The binder covered a largely hydrophobic surface of the CRISPR-associated endoribonuclease Cas2 from Cytophagales, made up of one face of a helix, a neighbouring strand and the loop between them. It was a 122-residue nanobody, numbered here sequentially along the chain. All structures and binding outcomes below were computed, not measured.

Target sequence: MLYLASYDIENDKLRLKVANSLLAAGLERLQRSVFVGTLDDGGQQRLLTEINRYLLDADPAGTQFMLMPLAEAYARKTDWLGHGPPDWTYHCHQALTLII

Starting nanobody: QVQLVESGGGVVQAGGSLRLSCAASGSIVRFNIVAWYRQAPGNVRRLVAAIDFGRNSTNYEDSVRGRFTISRDNAENTVSLQMNSLKPEDTAIYYCNVLLQLLETGAFIISWGQGTQVTVSS

The predicted pose of the binder on its target:
């Protein structure tokens, strides 16, 4: 399933650990603290467990992480300024290519 | 956006009771993992109680076992910490930490509450 990950983490070391976990899971960075990509149920559960573990060490003020499921059809309709859209075909490389 | 709002703190005499609540506002949620932490002045934040509803496991710090009880009410979008037989050493800022899922969107959120002061006078 396609997911958007977004976070607000003040501590630089923890923020880097979270970003690295998202990259290692195959997500692409869209903005400083925003990632997108496909996860199966096992991958999503492992990612949440790992990130939850890191954020127990976080300063409670202003710390939040979100993983939101996306409908591919609506993701492809998103307007972009600046760097342009992510590679939706790569991120949705399984069944999602059929919905272009 | 979902916000976590902590309540139920305050000043209480030793031997008294307080009930802390952590409420999610903005959307109906399912709490998957809930933890309460506390931080006394000049100390690091320490775990008080945690529950993983998916594994049906509950863990209490030894100093609070038998006195504190963690619970949830998904219908009320609330998790709670009942604190009985309070002692001066329980004085701290208490924080809830949650992994929850928004039922409307399916989004998973890991978040902290803002903290609530508990002061136990002797």
């Amino acid at each position: 399933m396609l997911y958007l990950a977004s976070y607000d983490i003040e501590n630089d070391k923890l923020r880097l650990k979270v970003a690295n976990s998202l990259l290692a899971a195959g997500l692409e960075r869209l903005q400083r603290s925003v990632f997108v990509g496909t996860l199966d149920d096992g991958g999503q559960q492992r990612l949440l467990t790992e990130i939850n573990r890191y954020l127990l060490d976080a300063d409670p003020a202003g710390t939040q992480f979100m993983l939101m499921p996306l409908a591919e059809a609506y993701a492809r309709k998103t307007d972009w300024l600046g760097h342009g859209p992510p590679d939706w075909t790569y991120h949705c490389h399984q069944a999602l290519t059929l919905i272009i | 956006q979902v916000q976590l709002v902590e309540s139920g703190g305050g000043v209480v005499q030793a031997g008294g009771s307080l009930r802390l609540s952590c409420a999610a506002s903005g959307s109906i949620v399912r709490f998957n993992i809930v933890a309460w932490y506390r931080q006394a002045p000049g100390n690091v934040r320490r775990l008080v109680a945690a529950i993983d509803f998916g594994r049906n496991s509950t863990n209490y710090e030894d100093s609070v076992r038998g006195r504190f009880t963690i619970s949830r009410d998904n219908a009320e979008n609330t998790v709670s910490l009942q604190m009985n037989s309070l002692k001066p050493e329980d004085t701290a800022i208490y924080y809830c930490n949650v992994l929850l899922q928004l039922l409307e969107t399916g989004a998973f959120i890991i978040s902290w509450g803002q903290g609530t002061q508990v002061t136990v006078s002797s």

The nanobody's CDR3 lay along the target's strand, with Phe108 and Ile110 forming backbone hydrogen bonds to target Leu67 and Phe65. Framework residues Tyr37, Arg45, Tyr95 and Trp112 covered the region around target Leu56 and Pro60. In each round, a script made swaps in the parent sequence, the best design up to that point. Every swapped residue belonged to the binder.

## Round 1: Ile33Leu + Asn97Tyr + Thr105Ser

Ile33 in CDR1 grazed target Asn52. In CDR3, Asn97 just reached target Asn52 and Leu56, and Thr105 brushed Pro69. The variant ranked better and became the parent sequence. Tyr97 hydrogen-bonded to the side chain and backbone of target Asn52 and packed against Asn52, Leu55 and Leu56, while binder Trp112 gained a backbone hydrogen bond with target Thr63. Leu33 and Ser105 remained marginal contacts. The ring plausibly filled space against the helix, though this round could not apportion credit.

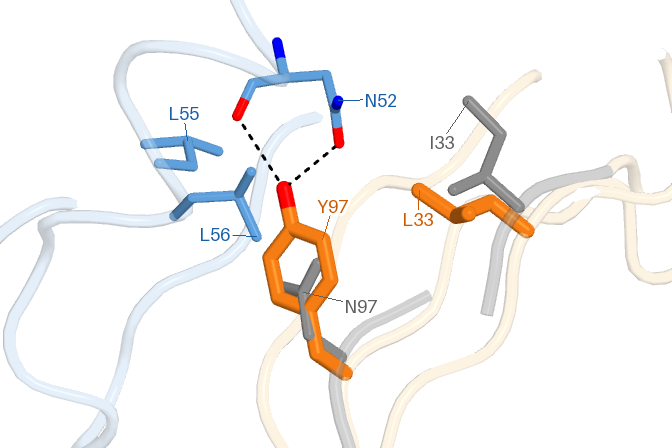
Asn97Tyr and Ile33Leu beside target Asn52, Leu55 and Leu56, with old side chains gray, new ones orange and target residues blue. Here and below, any dashes link polar atoms that lie close in one sampled model; a bond that most other predictions lack is treated as absent in the text.

## Round 2: Tyr97Asn

This swap removed the ring that bonded to target Asn52 and rested on Leu55 and Leu56. The calculation strongly disfavored it. Asn97 hardly reached the helix, and binder Arg45, Tyr95 and Trp112 lost contacts with target Leu56, Pro60 and Leu55, respectively. A new salt bridge from Arg45 to target Asp59 did not compensate. Tyrosine therefore seemed to help seat the surrounding framework too.

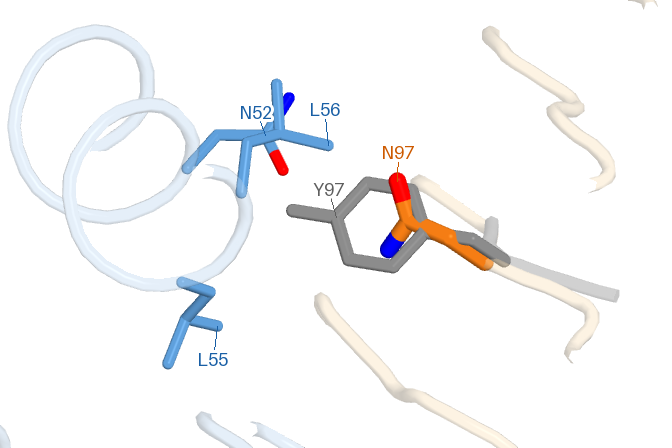
Tyr97Asn beside target Asn52, Leu55 and Leu56.

## Round 3: Gly106Arg + Phe108Met + Ser111Lys

In CDR3, Gly106 skimmed target Pro69, Phe108 packed against Gln44 and Leu48, and Ser111 hydrogen-bonded to and leaned on Gln64. The variant ranked far worse, and no reliable pose emerged. Losing the aromatic ring or crowding the strand with long, charged side chains could each have been responsible.

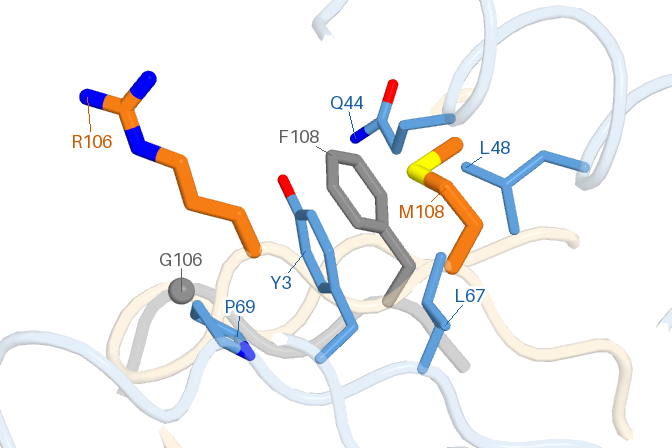
Phe108Met and Gly106Arg laid onto the parent's pose, near target Tyr3, Gln44, Leu48, Leu67 and Pro69.

## Round 4: Leu33Thr + Tyr97Asn + Phe108Tyr

Leu33 lightly touched target Asn52, Tyr97 held the helix around that residue, and Phe108 lay against Gln44 and Leu48. Together the swaps were predicted to destabilize the complex severely, leaving its arrangement uncertain. Tyr97Asn had been costly alone, so the other swaps could not be judged.

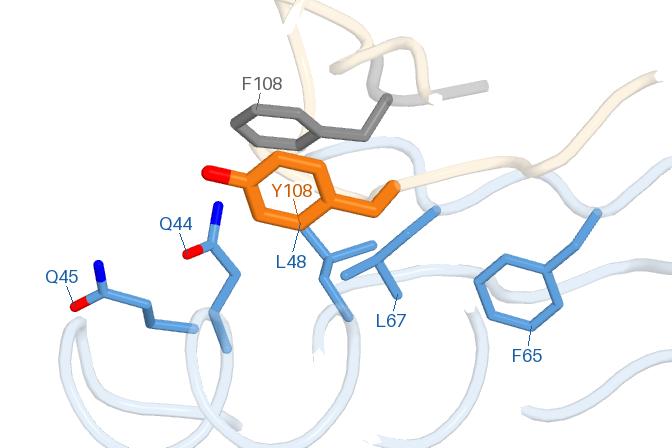
Phe108Tyr laid onto the parent's pose, among target Gln44, Gln45, Leu48, Phe65 and Leu67.

## Round 5: Phe108Pro

Besides packing on the helix, Phe108 paired its backbone with target Leu67. Proline ranked far worse and gave no dependable model of the complex. It lacks a backbone NH and bends strands, so it probably disrupted that pairing while also giving up the aromatic packing.

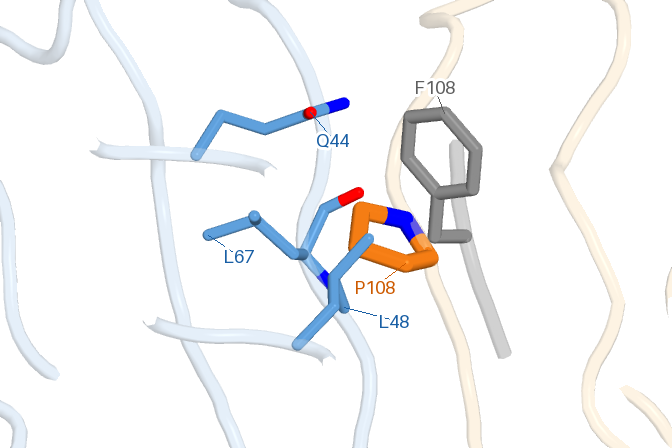
Phe108Pro laid onto the parent's pose, beside target Gln44, Leu48 and Leu67.

## Round 6: Ser105Met + Gly106Arg + Ala107Ile

Ser105 and Gly106 sat at the edge of target Pro69, and Ala107 rested on Met68. The combination was heavily disfavored, with no trustworthy placement of the binder. All three swaps added bulk, and glycine allows backbone angles that other residues resist, so this part of CDR3 may have been crowded or reshaped.

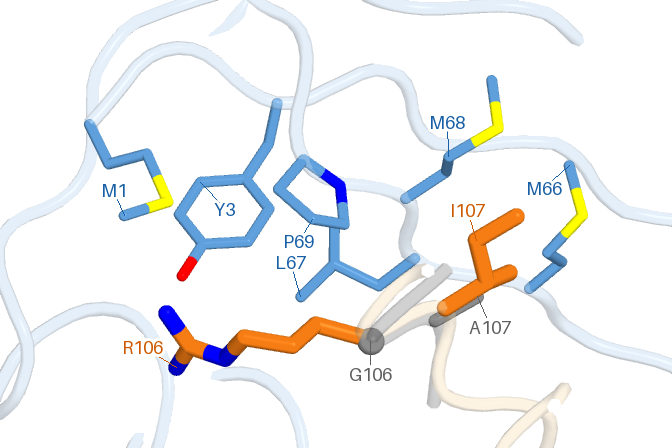
Ala107Ile and Gly106Arg near target Met1, Tyr3 and Met66 through Pro69.

## Round 7: Ser105Thr

Ser105, which only brushed target Pro69, was returned to its starting identity. The ranking was essentially unchanged, and the parent sequence kept serine. Threonine made the same faint contact, suggesting that this position had contributed little in round 1.

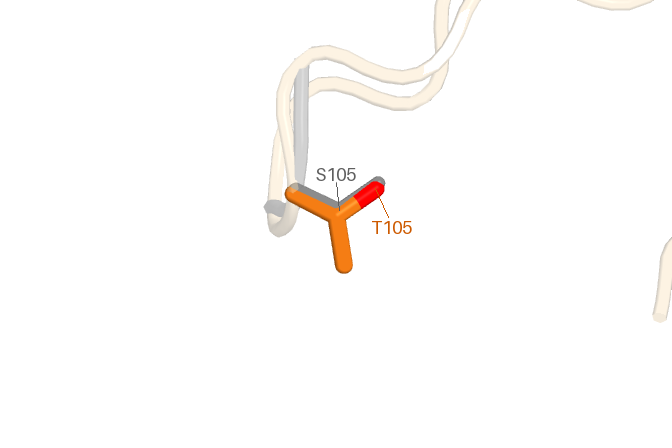
Ser105Thr, with no target residue close enough to be drawn.

## Round 8: Ser111Met

Ser111 lay against target Gln64 and hydrogen-bonded to it. With methionine, the design ranked worse. Met111 still packed on Gln64, but the hydrogen bond disappeared, as did one from the backbone of binder Val2 to the same glutamine. Nonpolar contact was apparently a poor substitute for polar partners here.

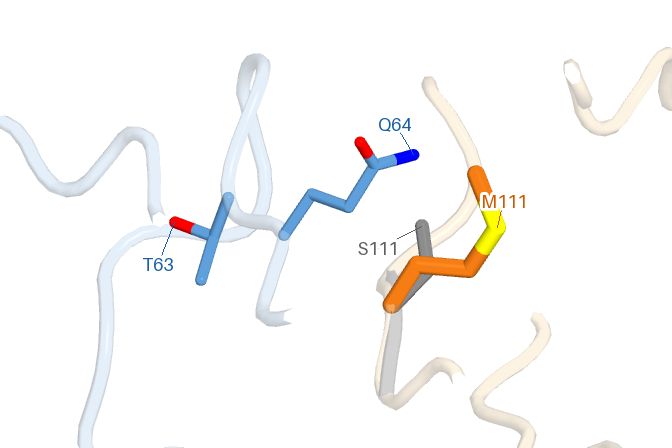
Ser111Met beside target Thr63 and Gln64.

## Round 9: Phe31Leu + Tyr97Asn + Phe108Tyr

Phe31 in CDR1 had no persistent target contact, whereas Tyr97 and Phe108 both packed on the target's helix. The calculation disfavored this set by a wide margin and could not place the binder with confidence. Losing Tyr97 may have been enough, so the effect of a hydroxyl at 108 remained unknown.

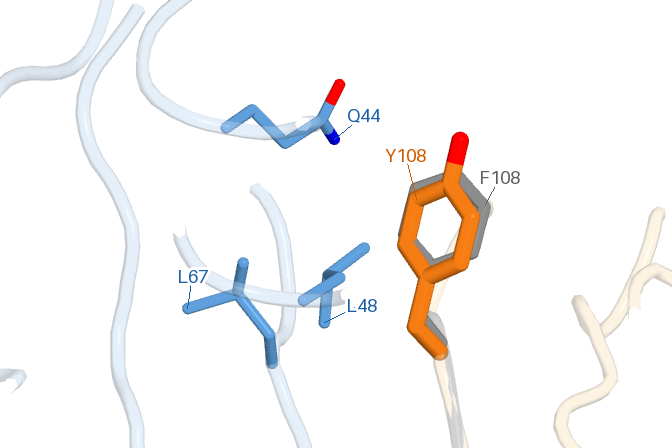
Phe108Tyr beside target Gln44, Leu48 and Leu67.

## Round 10: Tyr97Ile

A branched hydrocarbon replaced the ring that contacted target Asn52, Leu55 and Leu56. The predicted result was a large destabilization. The pose shifted, putting Ile97 against target Pro60 and binder Leu33 against Asn52 and Leu56. Binder Tyr37 traded packing on target Leu56 for a hydrogen bond to the Leu55 backbone, and binder Val2 and Arg45 lost hydrogen bonds. Hydrophobicity alone seemed insufficient, since isoleucine offers neither a flat face nor a polar partner for Asn52.

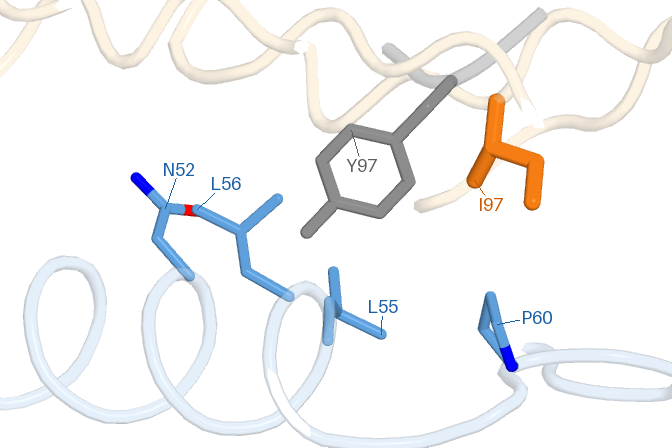
Tyr97Ile with target Asn52, Leu55, Leu56 and Pro60.

## Round 11: Arg55Asp + Tyr97Asn + Leu100Phe

Binder Arg55 in CDR2 and Leu100 in CDR3 made no lasting contact with the target, while Tyr97 engaged its helix. This variant ranked far below the parent sequence, and its pose was unresolved. Removing the tyrosine was the likeliest cause, although indirect effects of the other swaps could not be excluded.

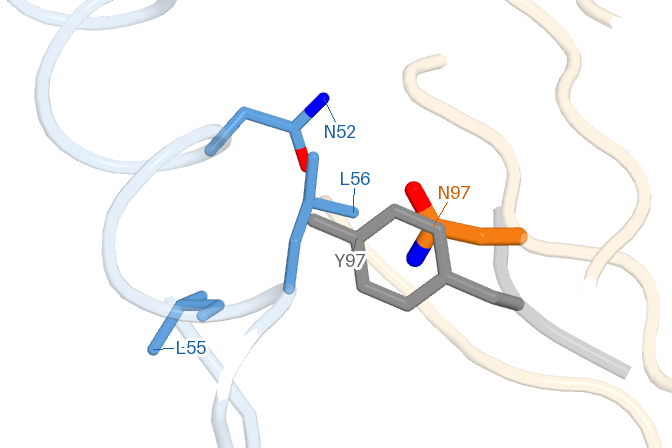
Tyr97Asn next to target Asn52, Leu55 and Leu56.

## Round 12: Leu33Ile

Leu33 made only glancing contact with target Asn52. Restoring the original isoleucine was strongly disfavored. Ile33 had no steady target contact, but so small a difference did not explain so large a drop. Isoleucine branches closer to the backbone and may have disturbed neighbouring binder residues, which suggests that Ile33Leu also mattered in round 1.

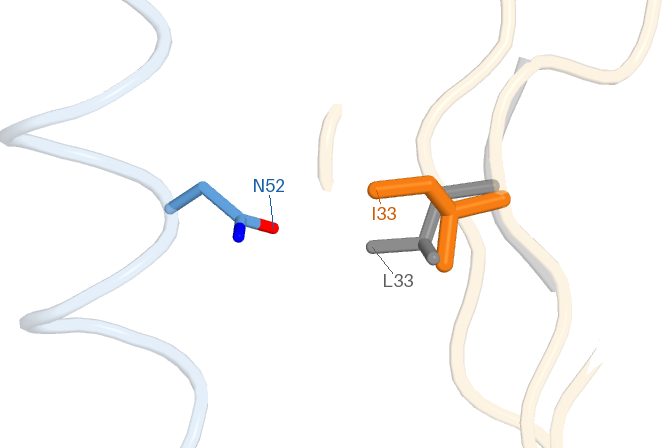
Leu33Ile beside target Asn52.

## Round 13: Leu33Glu + Ser57Thr + Tyr97Asn

Leu33 grazed target Asn52, Tyr97 bonded to it, and binder Ser57 in CDR2 had no regular target contact. The design ranked much worse, without a credible pose. A charge near the helix's leucines might have added to the cost of losing Tyr97, but that effect was not isolated.

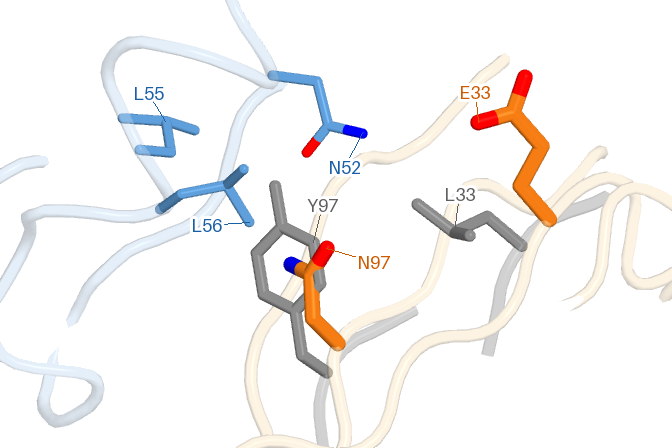
Tyr97Asn and Leu33Glu near target Asn52, Leu55 and Leu56.

## Round 14: Ile110His

Ile110 packed between helix and strand, touching target Ile51, Asn52, Leu55 and Phe65. Histidine was predicted to destabilize the complex greatly, and no convincing pose was found. A flat, polar ring was probably ill-suited to this mostly hydrophobic pocket.

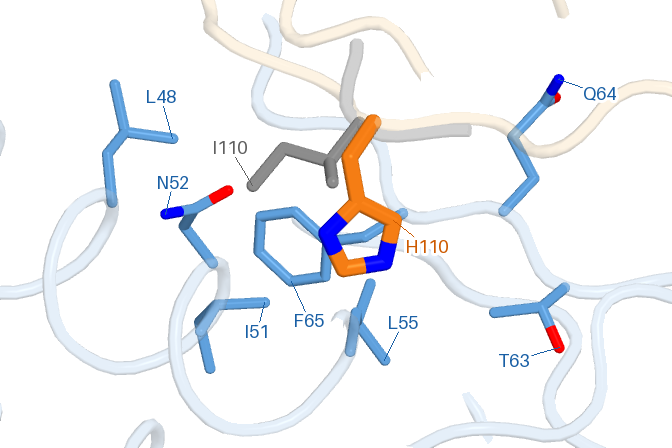
Ile110His laid onto the parent's pose, among target Leu48, Ile51, Asn52, Leu55 and Thr63 through Phe65.

## Round 15: Ala107Met

The methyl group of Ala107 rested on target Met68. The longer side chain ranked worse. Met107 reached both Met66 and Met68, and binder Ser111 gained a hydrogen bond to the backbone of target Thr63, but binder Ile109 lost its packing on Met66. The methionine appeared to displace a neighbour's contact more than add to the interface.

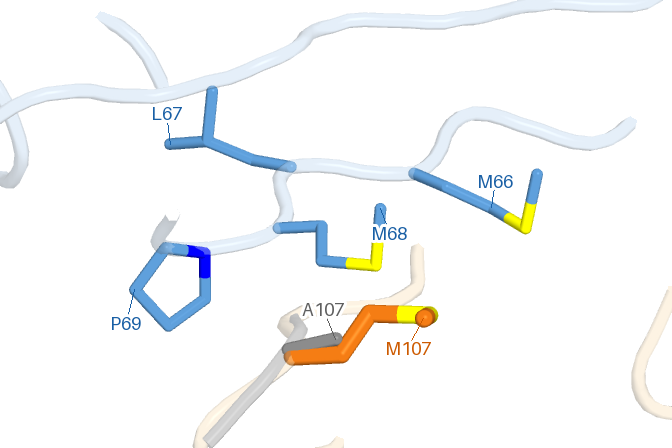
Ala107Met beside target Met66, Leu67, Met68 and Pro69.

## Round 16: Arg55Ala + Tyr97Asn + Leu102Ile

Neither binder Arg55 nor Leu102 in CDR3 touched the target consistently, while Tyr97 lay on target Asn52, Leu55 and Leu56. The calculation sharply disfavored the trio and left the binding mode undefined. This matched every earlier variant carrying Tyr97Asn and revealed little about its companions.

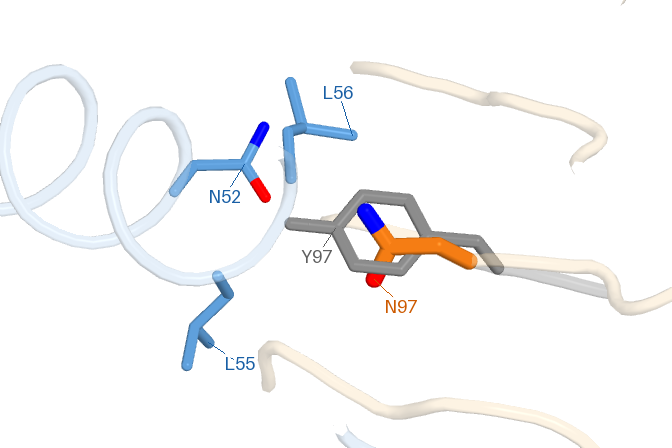
Tyr97Asn facing target Asn52, Leu55 and Leu56.

## Round 17: Tyr97His

Tyr97 hydrogen-bonded to the side chain and backbone of target Asn52 and packed along the helix. Histidine was favored by the calculation and was carried into the parent sequence. His97 kept the side-chain hydrogen bond and the packing on Leu55 and Leu56, without the bond to the Asn52 backbone. Binder Ser111 stopped packing on target Gln64, and Trp112 lost its backbone bond with target Thr63. These losses did not explain the gain, but a smaller polar ring may have fitted more comfortably.

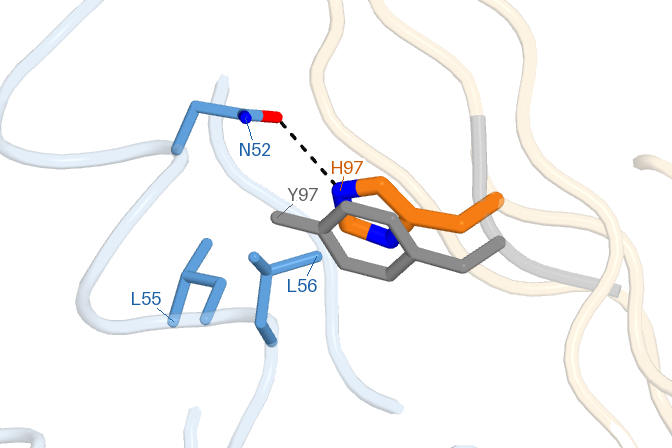
Tyr97His beside target Asn52, Leu55 and Leu56.

## Round 18: Ile110Gln

Ile110 filled the pocket lined by target Ile51, Asn52, Leu55 and Phe65. Glutamine ranked far worse than the new parent sequence and yielded no reliable complex. As with histidine here, burying a polar group among hydrophobic side chains was the probable cost.

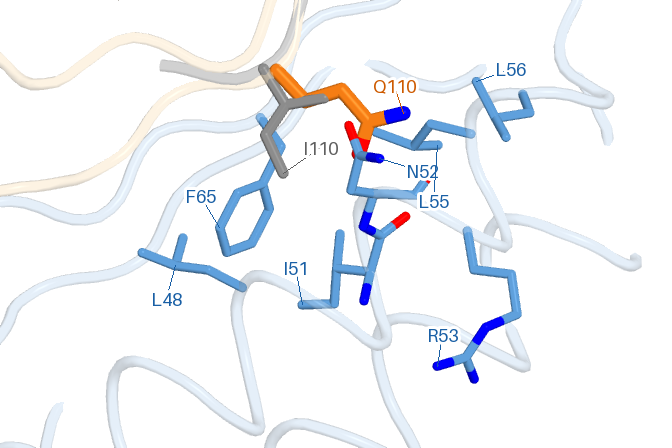
Ile110Gln laid onto the parent's pose, among target Leu48, Ile51, Asn52, Arg53, Leu55, Leu56 and Phe65.

## The resulting design

The best design came from round 17 and differed from the start by Ile33Leu + Asn97His + Thr105Ser. It ranked far better than the starting nanobody, and its confidently predicted interface also included binder Leu99 against target Leu48.

Final nanobody: QVQLVESGGGVVQAGGSLRLSCAASGSIVRFNLVAWYRQAPGNVRRLVAAIDFGRNSTNYEDSVRGRFTISRDNAENTVSLQMNSLKPEDTAIYYCHVLLQLLESGAFIISWGQGTQVTVSS

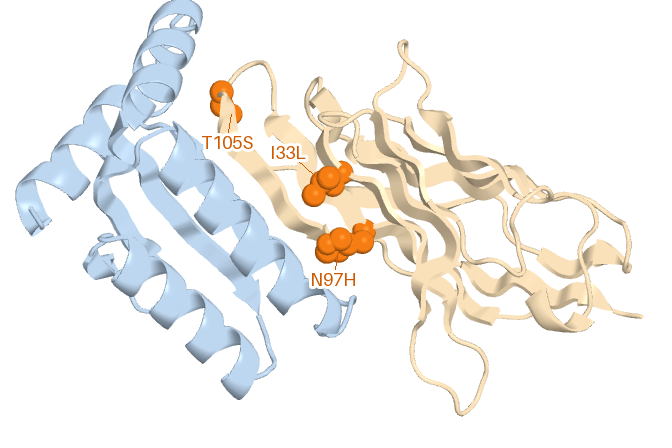
The whole final complex, with the target pale blue, the binder pale orange and side chains that differ from the start as orange spheres.

## What this target wants from a binder

The predictions favored a CDR3 that paired with the target's strand at Phe65 and Leu67 while packing against its helix. They supported keeping Phe108 on target Gln44 and Leu48, Ile109 on Gln64 and Met66, and hydrophobic Ile110 between helix and strand. Framework Tyr37, Arg45, Tyr95 and Trp112 completed the interface around target Leu56 and Pro60, though none was varied.

At binder position 97, the calculation preferred a ring able to hydrogen-bond to target Asn52 while covering Leu55 and Leu56, with histidine ahead of tyrosine. It also preferred leucine to isoleucine at 33, small alanine at 107 and a serine at 111 to bond with target Gln64. Serine and threonine served equally at 105. The predictions argued against asparagine or isoleucine at 97, proline at 108, polar side chains at 110, and methionine at 107 or 111.